# Reading an antibody interface on the toxin RelE

The target is the *Escherichia coli* mRNA interferase toxin RelE: MAYFLDFDERALKEWRKLGSTVREQLKKKLVEVLESPRIEANKLRGMPDCYKIKLRSSGYRLVYQVIDEKVVVFVISVGKRERSEVYSEAVKRIL

The starting binder is an antibody Fv: VH: QVQLVQSGAEVKKPGSSVKVSCKASGYNLKYHPTHWVRQAPGQGLEWMGEIFAALRLTDYNQRFKGRVTITADESTSTAYMELSSLRSEDTAVYYCARTDPNYGYTIAIWGQGTLVTVSS VL: DIVMTQTPLSLSVTPGQPASISCRSSQSLLSVDGKNKLHWYLQKPGQSPQLLIYEASNRFSGVPDRFSGSGSGTDFTLKISRVEAEDVGVYYCMQSGGAPPTFGQGTKLEIK

Folding the sequences together gives this model.
């Protein structure tokens, strides 16, 4: 069952700043995620129901939360691979 | 062959709406973003928005937000752009276009254009 | 929005002579993948735009090698080494380095 995609308002602003290659590569990964969003290998420790997508070539990462009761994959943050920066922003936005 | 074929020219009154169609053939519209670009007579090109049907993800140029709605019907392989509250300055040729991942994900394939004329 | 400025806005060229068109962006278009998100289009009279150059310097399929693109960051150039009659039309640069995508004003190329 395919999930719906939604964005935190701040994550959407980050998304709009992406160059086309990074944005399109993330879209491709998100198509796969919406079909099966709970990918154990990508689960974030200490953040319930949160997962990452990473792009090795560019170092960009996307953090999302799975909200089963709404059938939604909720994008929390998008940013460069500076690990603490992307994940610290995601934590702030969940609260 | 990859092709985008648009609906025919329209004449509209101020305050009304127009819905332009864009039929895609030779590829699966679900997995390729469809863009809309307009061109007023004698003027340059202006991006209006895009849809990526696989994610139900739309993005709009903020200058059109609230007036433009972009949709796609996967069963008929057709994208649509609807522009509401039309004004005379909305007279333009409206293009749909597709990106190509083999060419830097840039807009590479264009429809033939649809002239929309808004006059009293 | 990223502003794209083209110069000149009009060119009149004798067949066989070179032509050069400049495009400047208000922000760098150099992406983290090392590629400039600047593209060139030609709109021939009565036709839809067609892609010529993608990512600053790569020719699209079927584009003659007399067309070349160069530049990085904020300054880009399209060159035609020997202008032919079929090259008439309006040339646009376009950026995909950030949303919304934006176009330059266009450069009309005519044959003298």
């Amino acid at each position: 069952m395919a999930y719906f995609l939604d964005f935190d308002e701040r994550a959407l602003k980050e998304w709009r700043k992406l160059g086309s290659t990074v944005r399109e590569q993330l879209k491709k990964k998100l198509v796969e995620v919406l079909e099966s969003p709970r990918i154990e290998a990508n689960k974030l420790r200490g953040m319930p129901d949160c997962y990452k997508i990473k792009l090795r070539s560019s170092g960009y990462r996307l953090v999302y939360q799975v909200i089963d009761e709404k059938v939604v994959v909720f994008v929390i943050s998008v940013g460069k691979r500076e690990r603490s920066e992307v994940y610290s922003e995601a934590v702030k936005r969940i609260l | 062959q990859v092709q985008l074929v648009q609906s025919g020219a329209e004449v509209k009154k101020p305050g009304s709406s127009v819905k332009v169609s864009c039929k895609a053939s030779g590829y699966n519209l679900k997995y390729h973003p469809t863009h809309w670009v307009r061109q007023a007579p004698g003027q340059g090109l202006e991006w209006m928005g895009e849809i990526f049907a696989a994610l139900r993800l739309t993005d709009y140029n903020q200058r059109f937000k609230g007036r433009v709605t972009i949709t796609a019907d996967e069963s008929t392989s057709t994208a649509y752009m609807e522009l509401s509250s039309l004004r005379s300055e909305d007279t333009a040729v409206y293009y749909c276009a597709r990106t190509d991942p083999n060419y830097g994900y840039t807009i590479a394939i264009w429809g033939q254009g649809t002239l929309v004329t808004v006059s009293s | 929005d990223i502003v794209m400025t083209q110069t000149p806005l009009s060119l009149s060229v004798t067949p066989g002579q070179p032509a050069s068109i400049s495009c400047r962006s208000s922000q760098s278009l150099l992406s983290v993948d090392g590629k400039n998100k600047l593209h060139w289009y030609l709109q021939k009279p009565g036709q839809s735009p067609q892609l010529l150059i993608y990512e600053a310097s790569n020719r699209f399929s079927g584009v003659p090698d007399r067309f070349s693109g160069s530049g990085s960051g904020t300054d880009f150039t399209l060159k035609i080494s020997r202008v032919e009659a079929e090259d008439v039309g309006v040339y646009y640069c376009m950026q995909s380095g950030g949303a919304p995508p934006t176009f330059g004003q266009g450069t009309k190329l005519e044959i003298k």

The site centers on RelE's helical stretch from W15 to L34, which includes a short loop at L18 and G19. VH covers a hydrophobic patch around RelE L5, L30, V31 and L34, while VL meets RelE R16, S20 and T21 and reaches Y60 and K80.

Binder residues are marked VH or VL, and numbering is sequential along each chain. Each variant is compared with the parent, the best design so far. All structures and binding outcomes here are computational predictions, and none comes from an assay.

## 1. VH A54L + VL D33N

VH A54 grazes RelE V31 and L34, and VL D33 brushes RelE T21. It would seem that the pair leaves predicted affinity far lower. No reliable pose emerges. Leucine may crowd the helix, but the two effects cannot be separated.

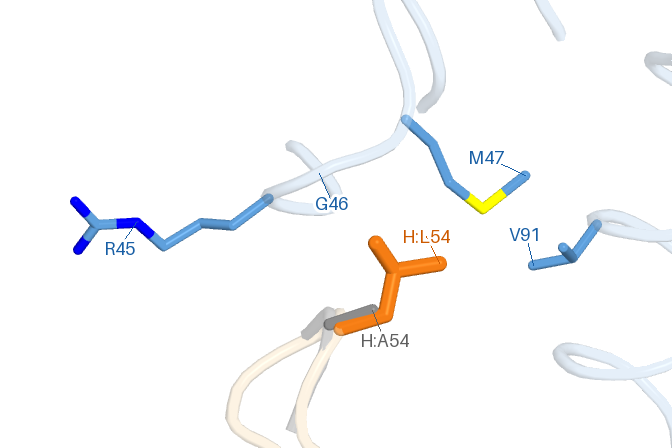
VH A54L with the old binder laid onto the new pose, showing the old side chain in gray, the new in orange, and RelE R45, G46, M47 and V91 in blue. Each close-up shows one of several predicted models, with close polar atoms joined by dashes; only those that persist from model to model count as bonds in the text.

## 2. VH L55M + VL A99D

VH L55 nestles among RelE L5, K27, L30, V31 and L34, while VL A99 rests against RelE R16 and bonds to its backbone. Per the model, these mutations probably impair recognition severely. The binder's placement becomes uncertain. Losing leucine's branched shape or burying a carboxylate could each be responsible.

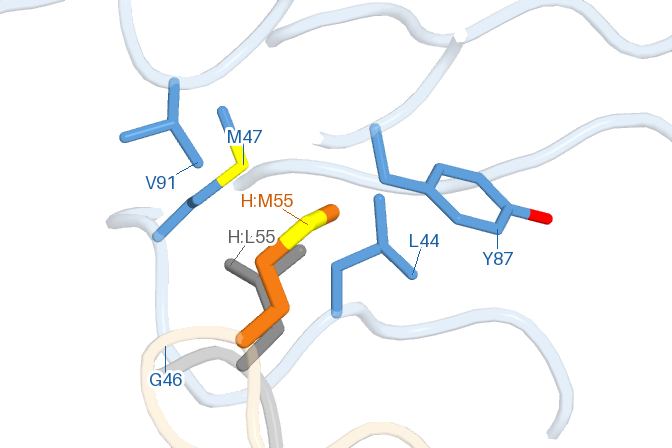
VH L55M, with the old binder laid onto the new pose, and RelE L44, G46, M47, Y87 and V91.

## 3. VL S96K

VL S96 hydrogen-bonds to RelE S20 through both backbone and side chain. With lysine in place, the binder is predicted to underperform the parent. VL K96 keeps a backbone bond and forms a salt bridge with RelE E24, but the pose shifts and VH Y105 leaves RelE T21 and E24. Lysine is probably too long to replace serine's close contact.

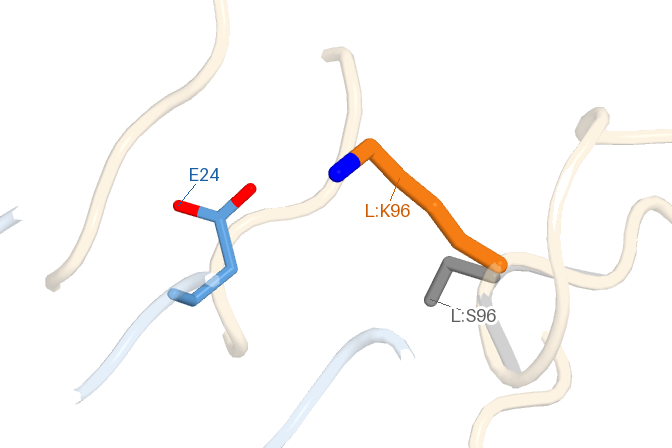
VL S96K and RelE E24, with the old binder laid onto the new pose.

## 4. VL P100Y

VL P100 only skims RelE R16. It would seem that tyrosine leaves predicted affinity about where it was. The ring merely brushes RelE R16 and R23, and gains elsewhere appear to offset losses. The starting design remains the parent.

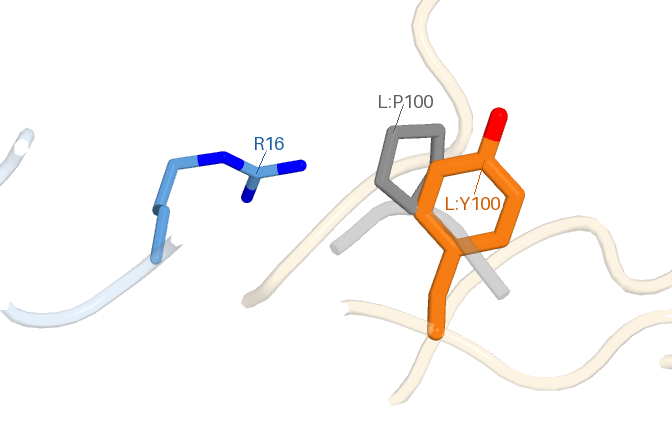
VL P100Y beside RelE R16.

## 5. VH Y105D + VL K37Q

VH Y105 lies against RelE T21 and E24, and VL K37 hydrogen-bonds to that same threonine. Per the model, the pair probably leaves recognition intact, and it is not kept. VL Q37 preserves the hydrogen bond, while VH D105 forms a salt bridge with RelE K28 that may compensate for the missing ring.

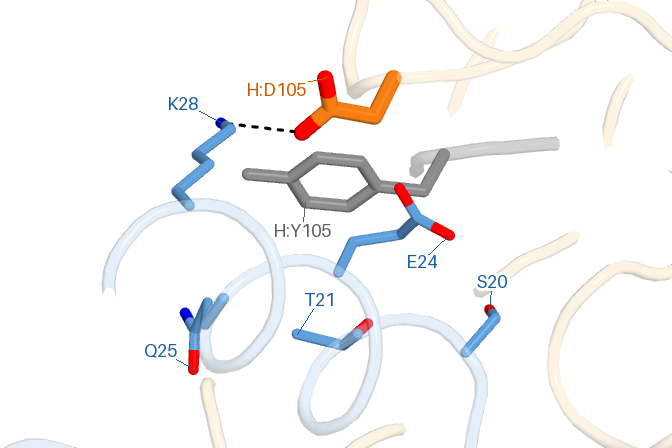
VH Y105D with RelE S20, T21, E24, Q25 and K28.

## 6. VH G104E + VH Y105H

VH G104 lightly touches RelE S20 and T21, beside the contact of VH Y105 with RelE T21 and E24. With both mutations in place, the binder is expected to underperform the parent. VH E104 pairs with RelE K28, but VH H105 finds no lasting contact and VL S96 loses both bonds to RelE S20. The new salt bridge apparently cannot cover these losses.

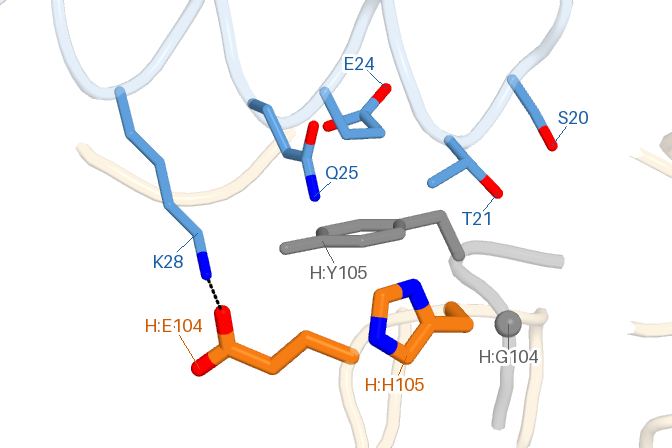
VH G104E + VH Y105H with RelE S20, T21, E24, Q25 and K28.

## 7. VH Y105G + VL G97A

VH Y105 covers RelE T21 and E24, while VL G97 grazes RelE K17, L18 and G19. It would seem that this pair leaves computed affinity lower. VH G105 makes no stable contact, and VL A97 just reaches RelE G19 and S20. The aspartate, histidine and glycine variants together suggest that VH position 105 needs some hold on the target, though none changes it alone.

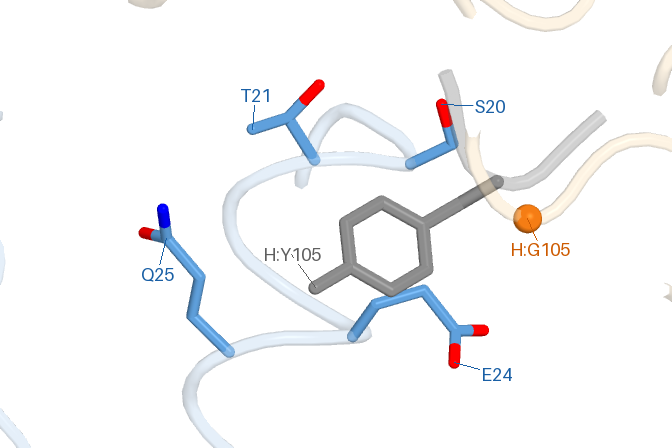
VH Y105G with RelE S20, T21, E24 and Q25.

## 8. VL S96D

The parent is still the starting design, with VL S96 hydrogen-bonded to RelE S20. Per the model, aspartate probably enhances recognition. VL D96 keeps both bonds and fits closely against RelE S20, which also gains a bond from VL K37. A short hydrogen-bond acceptor seems to suit this spot near the start of a helix, where negative charge is often favorable. This variant becomes the parent.

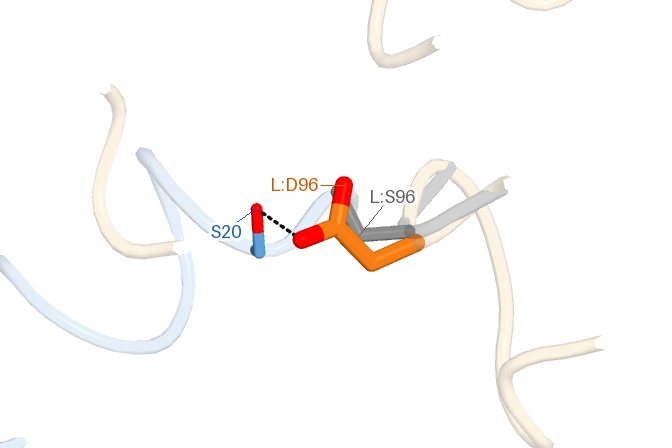
VL S96D beside RelE S20.

## 9. VH F52Y + VL G98Q

VH F52 leans on RelE K27 and V31, and VL G98 skims RelE R16, K17 and L18. With both mutations in place, the binder is predicted to outperform the parent. VH Y52 keeps the ring's contacts, VL Q98 settles against RelE K17, and VL G97 gains a backbone bond with RelE G19. The new contacts lie in VL, but neither mutation is tested alone. Both carry forward.

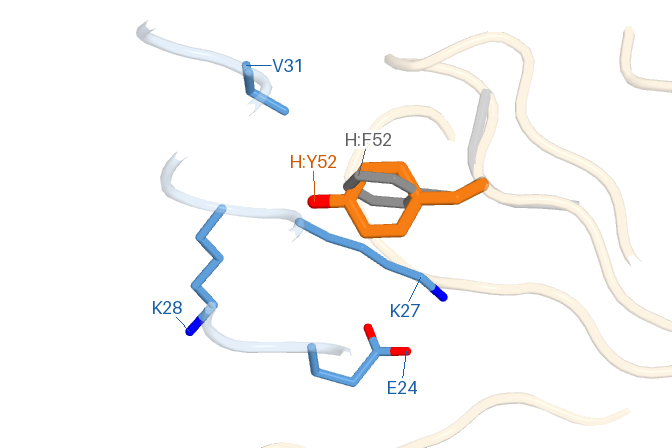
VH F52Y with RelE E24, K27, K28 and V31.

## 10. VL G97A

VL G97 now bonds backbone to backbone with RelE G19. It would seem that alanine leaves modelled affinity essentially unchanged. The bond persists and the methyl group adds no evident contact, so the parent stays.

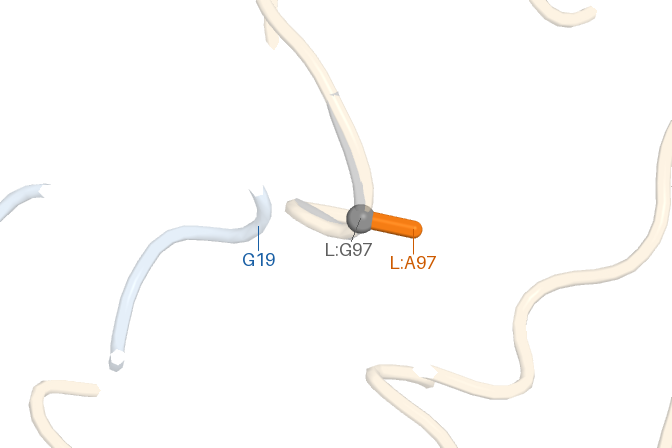
VL G97A beside RelE G19.

## 11. VH P33S + VL G97A

VH P33 rests on RelE E24, and VL G97 holds the backbone of RelE G19. Per the model, the pair probably enhances recognition slightly. VH S33 hydrogen-bonds to RelE E24 and K27, VH L57 gains contact with that lysine, and VL A97 keeps the backbone bond. Since VL G97A alone is neutral, the serine hydroxyl likely supplies the gain. Both mutations enter the parent.

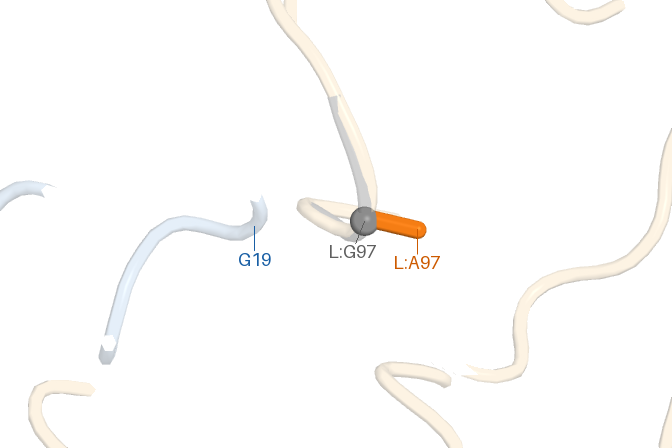
VL G97A, one of this variant's mutations, beside RelE G19.

## 12. VL V32I

VL V32 sits against RelE Y60 and K80. With isoleucine in place, the binder is expected to roughly match the parent. The larger side chain also reaches RelE S58, but valine apparently covers enough of this surface and is retained.

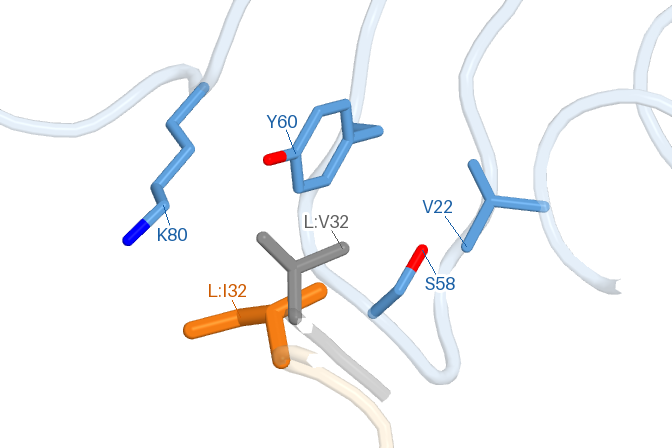
VL V32I with RelE V22, S58, Y60 and K80.

## 13. VH Y52F + VH T106V

VH Y52 contacts RelE K27 and V31, whereas VH T106 has no regular partner on the target. It would seem that the pair leaves predicted affinity about level, so the parent stands. VH F52 makes the same contacts and VH V106 stays unengaged, suggesting that the ring matters more than its hydroxyl.

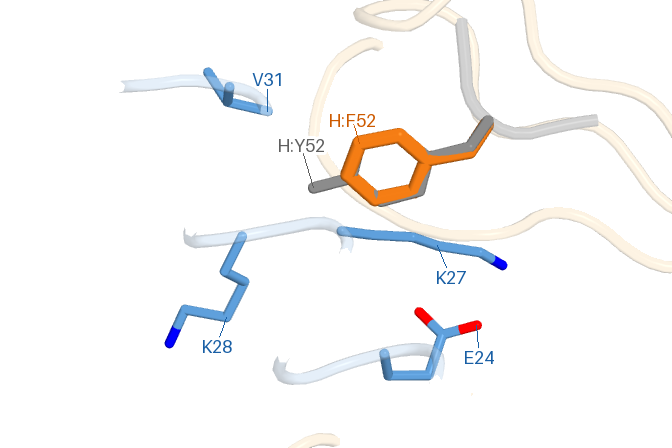
VH Y52F with RelE E24, K27, K28 and V31.

## 14. VL D33N + VL A99S

VL D33 now lies against RelE V22, and VL A99 against RelE R16. Per the model, these mutations probably leave recognition intact, and neither is kept. VL N33 only brushes RelE T21, while VL S99 preserves the packing and backbone bond with RelE R16. This tolerance of VL D33N hints that VH A54L drives the loss in variant 1, although the parents differ.

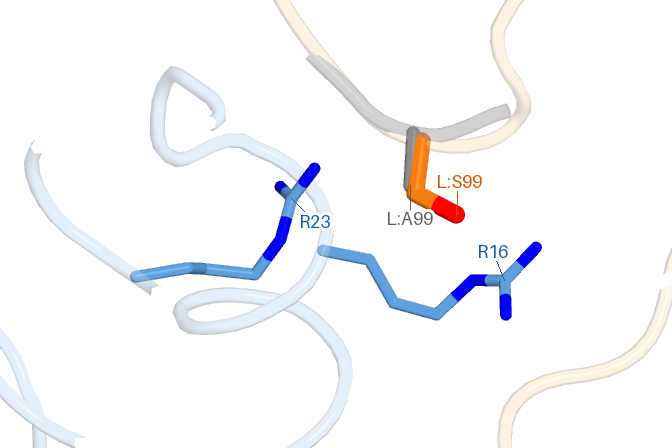
VL A99S with RelE R16 and R23.

## What RelE wants from a binder

The best design is variant 11, predicted to bind far better than the start. It carries VH P33S + VH F52Y + VL S96D + VL G97A + VL G98Q.

Its sequence is: VH: QVQLVQSGAEVKKPGSSVKVSCKASGYNLKYHSTHWVRQAPGQGLEWMGEIYAALRLTDYNQRFKGRVTITADESTSTAYMELSSLRSEDTAVYYCARTDPNYGYTIAIWGQGTLVTVSS VL: DIVMTQTPLSLSVTPGQPASISCRSSQSLLSVDGKNKLHWYLQKPGQSPQLLIYEASNRFSGVPDRFSGSGSGTDFTLKISRVEAEDVGVYYCMQDAQAPPTFGQGTKLEIK

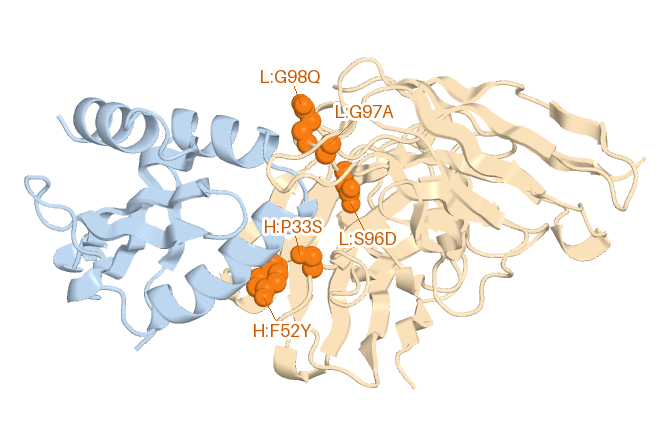
The final complex, with RelE in pale blue, the binder in pale orange, and side chains that differ from the start as orange spheres.

In VH, the predictions favor a hydrophobic core, with L55 in the patch around RelE V31, L57 against RelE W15, and an aromatic ring at position 52. They also favor a small polar residue at VH 33 for RelE E24 and K27, and a side chain at VH 105 that engages the helix by packing or charge pairing.

In VL, they favor backbone bonds from positions 96, 97 and 99 to RelE S20, G19 and R16, supported by aspartate at VL 96 and possibly glutamine at VL 98. Valine or isoleucine serves at VL 32.

They argue against lysine at VL 96 and, less certainly because the mutations come in pairs, against bulk at VH 54, methionine at VH 55, aspartate at VL 99 and loss of contact at VH 105. A new salt bridge is not expected to help when it costs existing packing and hydrogen bonds.